Q: The target is a MAE-28990/MAE-18760-like HEPN domain-containing protein from Alphaproteobacteria, possibly just one domain of it.

Target: MLYAHYEGFAKFCLSVFYAEAKQRISACHELPANTRVFAHSKLIKTLRQLPADQFLSAVENFGTNHASTPPEFPDVDTDANLWPNLLIDLLNAADIDANFVEKHRQKLRTLVKRRNGIAHGEEDIIPEVRYYLEFEQAVYEIMYDLAFSVDARLSAPPYGTS

Starting minibinder: MSREEYSERARRLLRRYRAAGSDSSELVVLIFEYLDAIIKLFEDARNSDDDDDDDLDDELEEKLDKLREEFMSRVREYRRRNR

What is the site like?

A: It is mostly helical, with a hydrophobic surface including the target's Phe9, Phe12, Tyr140, Tyr144 and Phe148, alongside acidic Glu136, Glu141, Asp145 and Asp151. All three binder helices touch it. Every structure and binding outcome here is computed, not measured.

Q: Each variant mutates the parent, the best binder so far. What's the verdict on Y6R?

A: Stronger predicted binding, so it becomes the parent. In helix 1, Tyr6 hydrogen-bonds to the target's Asp145. Arginine keeps the packing against target Tyr144 and Phe148 and forms salt bridges with both Glu141 and Asp145. A positive charge probably suits this acidic pair better than a hydroxyl.

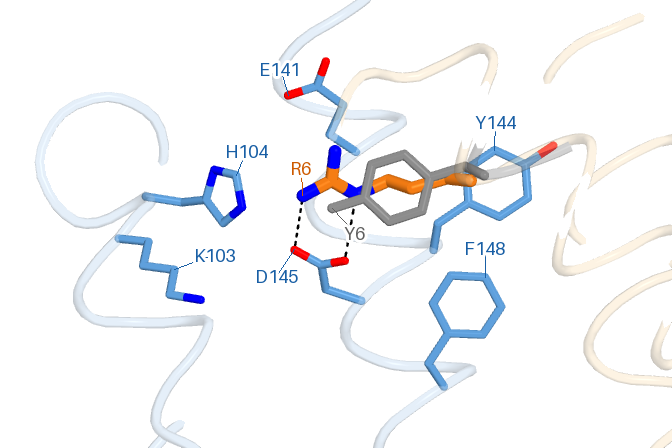
Y6R with target Glu141, Tyr144, Asp145 and Phe148; the old side chain is gray, the new one orange and target residues blue. The close-ups each come from a single predicted structure, whose polar contacts are dashed; the text goes by what most predictions agree on, which may be fewer bonds.

Q: Is S7A+I38V tolerated?

A: No, predicted affinity falls. Ala7 rests against target Tyr144, which serine only grazes, while the shorter Val38 in helix 2 trades target Phe9 for Met143. Losing that aromatic contact may hurt, but neither mutation is isolated.

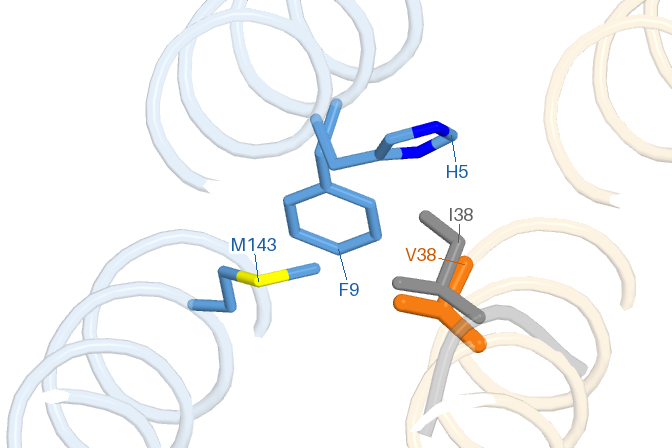
I38V with target His5, Phe9 and Met143.

Q: Where does R3D+R9L land relative to the parent?

A: Far below it in the predictions. Binder Arg3 hydrogen-bonds to target Gln137 and lies against Tyr140 and Glu141. Aspartate keeps only a touch on Gln137 and brings negative charge near Glu141. Since Leu9, like arginine, contacts target Phe148, repulsion is the likelier culprit.

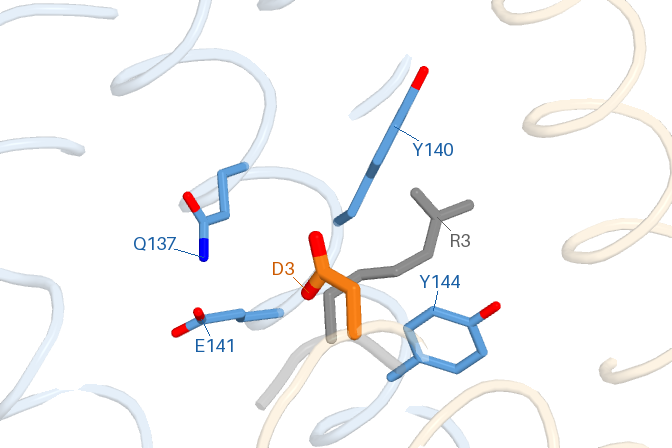
R3D with target Gln137, Tyr140 and Glu141.

Q: Which way does Y34S shift affinity?

A: Downward, by prediction. The binder's Tyr34 ring, in helix 2, meets target Phe9 and Phe12. Serine reaches only Phe12, and binder Ile38 also loses Phe9, suggesting that this aromatic patch is left underfilled.

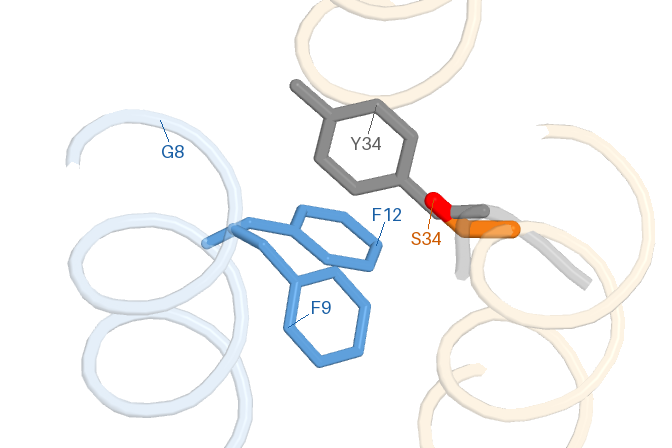
Y34S with target Phe9 and Phe12.

Q: What's the verdict on R3V+F71M?

A: Stronger modelled binding, and both mutations join Y6R in the parent. Val3 gives up arginine's hydrogen bonds but still nestles against target Gln137, Tyr140 and Glu141. In helix 3, Met71 takes over phenylalanine's contact with target Phe12. Binder Tyr17 also gains a hydrogen bond to target Ser155. The fit may be better, but neither mutation can claim the credit.

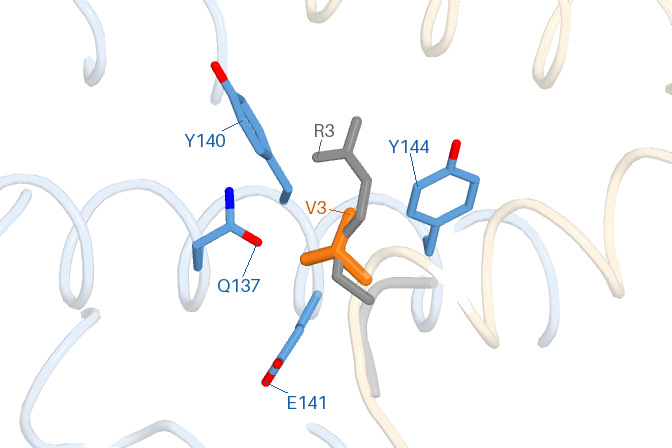
R3V with target Gln137, Tyr140 and Glu141.

Q: Is I39M+F42R tolerated?

A: Yes, with predicted affinity about unchanged, so the parent stays. Met39 keeps isoleucine's contacts with target Tyr140 and Tyr144. Position 42 leaves target Met1 and Leu2 for Tyr140 and a salt bridge with Glu136. The gains and losses may cancel.

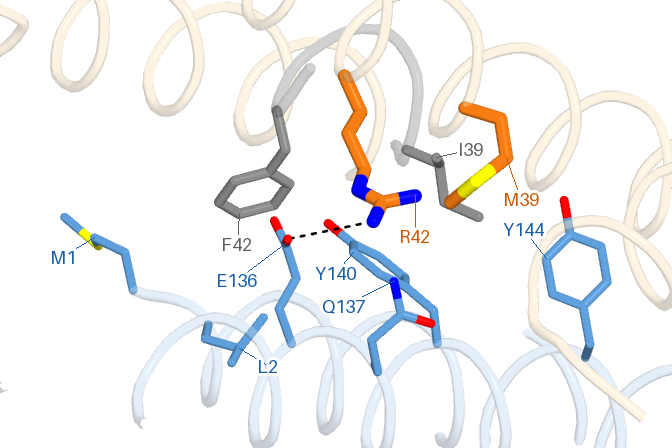
I39M+F42R with target Met1, Leu2, Glu136, Tyr140 and Tyr144.

Q: Where does L35V land?

A: On par with the parent, as modelled. Though shorter than leucine, this helix 2 valine still reaches target Phe9, Met143 and Tyr144, which probably explains the tolerance.

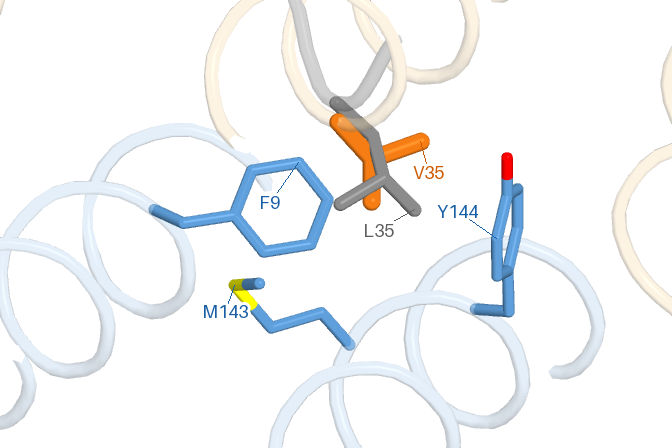
L35V with target Phe9, Met143 and Tyr144.

Q: Which way does Y17K move affinity?

A: Neither way appreciably, by prediction. Tyr17, in helix 1, hydrogen-bonds to target Asp151 and Ser155. Lysine substitutes a salt bridge with Asp151, apparently an even exchange.

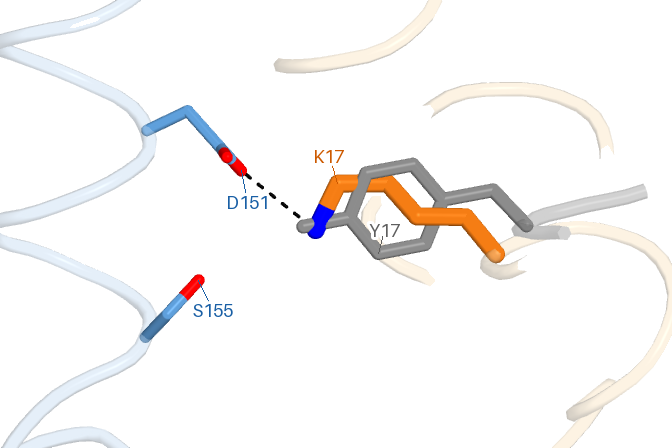
Y17K with target Asp151 and Ser155.

Q: What's the verdict on E26I+N82H?

A: No real change in predicted binding. Neither glutamate nor isoleucine at binder position 26 holds onto the target. At the end of helix 3, histidine touches target Gln23, as asparagine does.

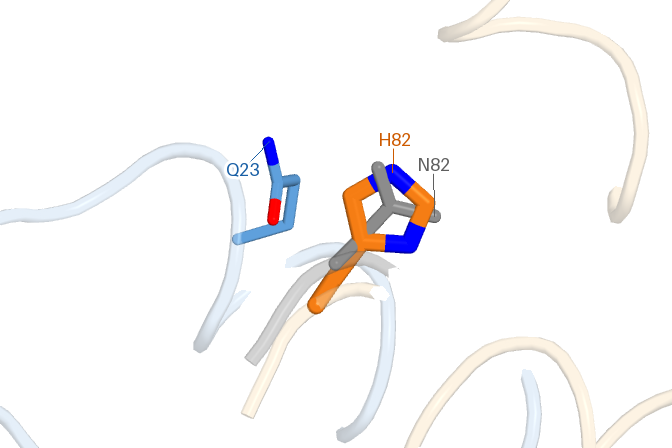
N82H with target Gln23.

Q: Is N82H tolerated alone?

A: Yes, computed affinity holds about level. Either polar side chain meets target Gln23, so the swap seems to add little.

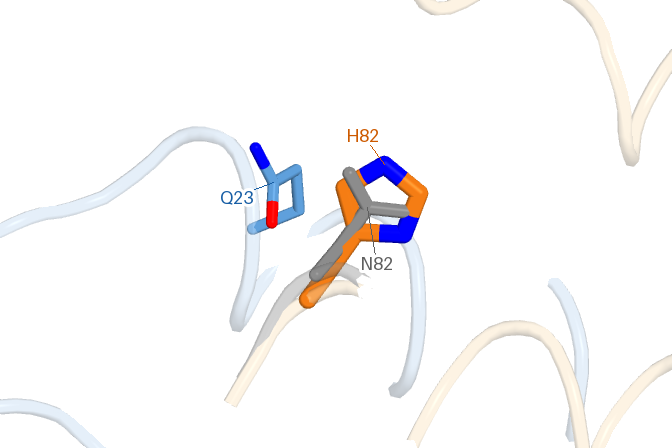
N82H alone with target Gln23.

Q: Where does Y34W land?

A: Below the parent in the predictions. Tryptophan retains tyrosine's contacts with target Phe9 and Phe12. Binder Tyr17 loses its bond to target Ser155, but so does the neutral Y17K variant, leaving the drop unexplained. With serine also worse, tyrosine may simply be the best-fitting size of the three.

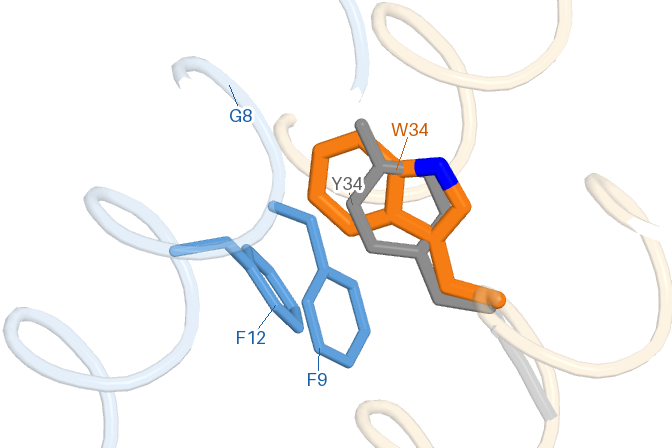
Y34W with target Phe9 and Phe12.

Q: Which way does Y17S+V75T shift affinity?

A: The prediction is downward. Ser17 loses tyrosine's hold on target Asp151 and Ser155, with no replacement. In helix 3, polar Thr75 merely brushes target Phe12, where valine packs against it. Either loss could be responsible.

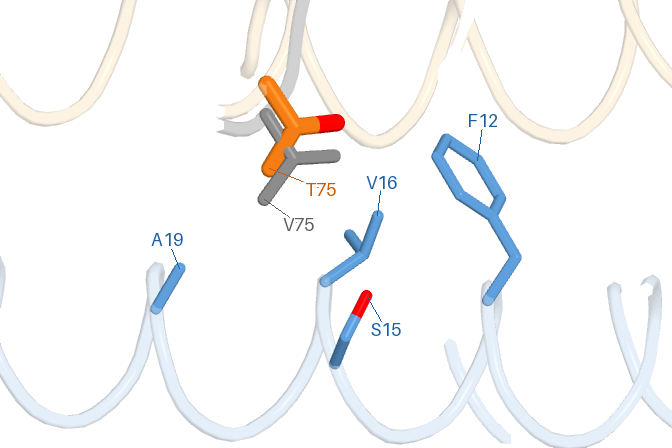
V75T with target Phe12, Ser15 and Val16.

Q: What's the verdict on Y17K+I31V?

A: Predicted binding hardly changes. Lys17 again pairs with target Asp151. In helix 2, Val31 loses isoleucine's reach to target Cys13 and Val150 but keeps Phe9, Phe12, Val16 and Ala147. Since Y17K alone is neutral, this trim appears tolerated too.

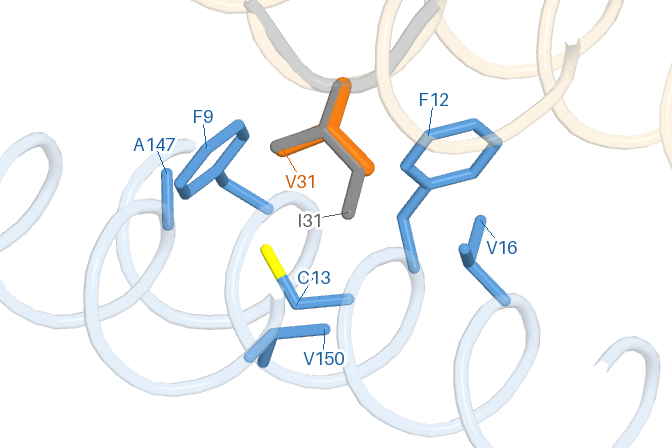
I31V with target Phe9, Phe12, Cys13, Val16, Ala147 and Val150.

Q: Is R9I+F32I tolerated?

A: Yes, modelled affinity stays similar. Ile9 keeps arginine's contact with target Phe148, while Ile32 loses phenylalanine's contacts with Ala147 and Phe148. Binder Leu13 now meets Phe148, perhaps compensating.

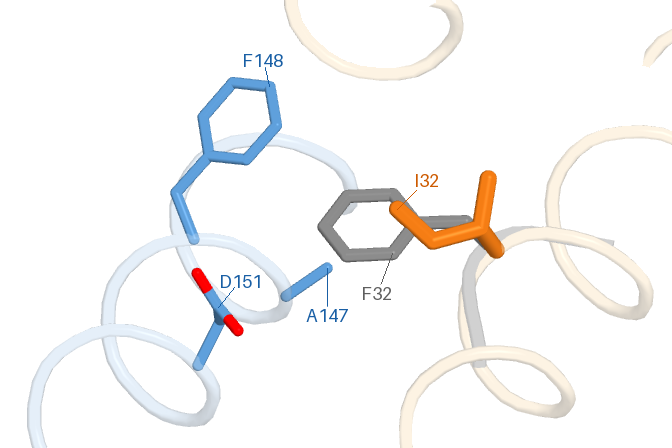
F32I with target Ala147, Phe148 and Asp151.

Q: Where does V3Q+V28N land?

A: It is predicted far below the parent. Gln3 leaves valine's niche at target Gln137, Tyr140 and Glu141 for Tyr144. Val28, in helix 2, packs against target Asp151, whereas asparagine only skims its surroundings, and binder Ile31 loses target Phe12. Both polar replacements may loosen the fit; their shares are unknown.

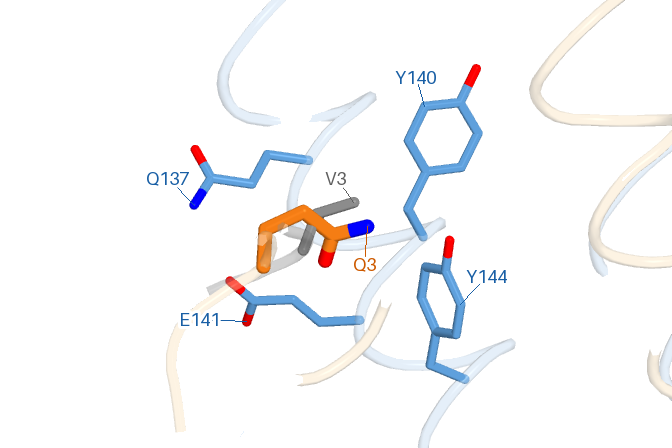
V3Q with target Gln137, Tyr140, Glu141 and Tyr144.

Q: Which way does D36L+D58E move affinity?

A: Essentially neither way, as computed. Leu36 replaces aspartate's hydrogen bond to target Tyr144 with nonpolar contact, plausibly of similar value. Binder position 58 has no lasting target contact with either acid.

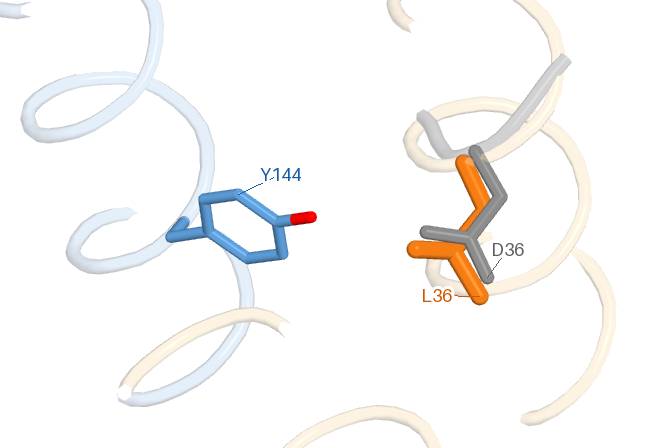
D36L with target Tyr144.

Q: What's the verdict on F32Q+L60V?

A: Much weaker predicted binding. Gln32 loses target Ala147 and Phe148, while Val60, in helix 3, still touches target Met1. The binder shifts position, and its Val3 leaves Gln137, Tyr140 and Glu141 on the target. Ile32 loses the same contacts without a penalty, so glutamine's polarity or the smaller residue at 60 may be the problem.

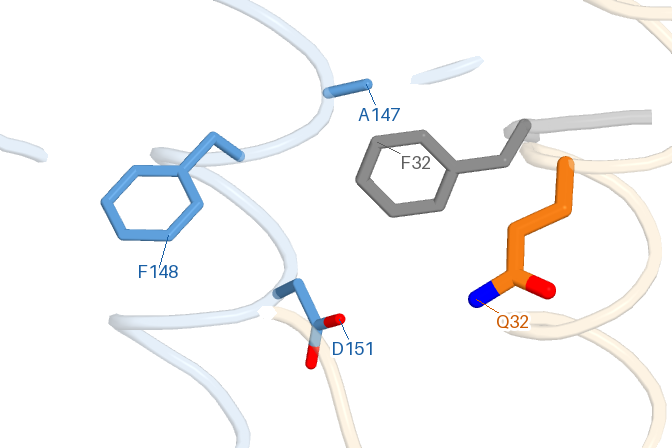
F32Q with target Ala147, Phe148 and Asp151.

Q: Which design comes out best?

A: The one carrying R3V+Y6R+F71M. It is predicted to bind far better than the start, with a confidently modelled interface.

Final sequence: MSVEERSERARRLLRRYRAAGSDSSELVVLIFEYLDAIIKLFEDARNSDDDDDDDLDDELEEKLDKLREEMMSRVREYRRRNR

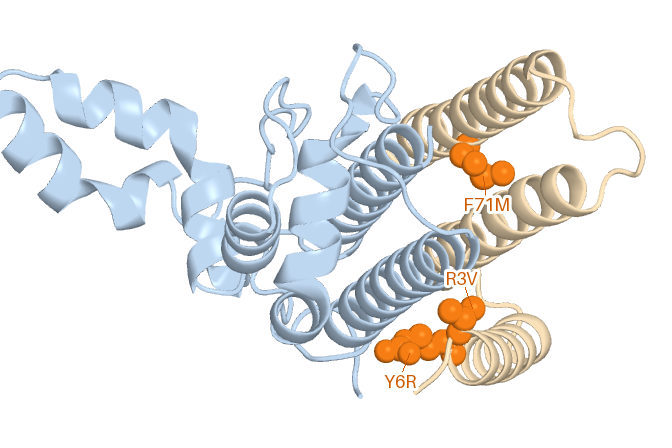
The final complex, with the target pale blue, the binder pale orange and side chains that differ from the start as orange spheres.

Q: What does this target want from a binder?

A: The predictions favor a hydrophobic center with polar partners for the acidic residues. Binder Ile31, Tyr34, Leu35, Ile38 and Ile39 cover the surface running from target Phe9 and Phe12 to Tyr140 and Tyr144, while Met71 and Val75 add contact with Phe12. Valine is tolerated at 31 and 35, but 34 prefers tyrosine to serine or tryptophan.

Arginine at binder position 6, bridging target Glu141 and Asp145, is the clearest single gain. Position 17 does well with tyrosine or lysine reaching target Asp151, and valine suits position 3.

On evidence from paired mutations only, the predictions argue against aspartate or glutamine at binder position 3, polar replacements at 28, 32 and 75, and shortening 17 to serine or 38 to valine.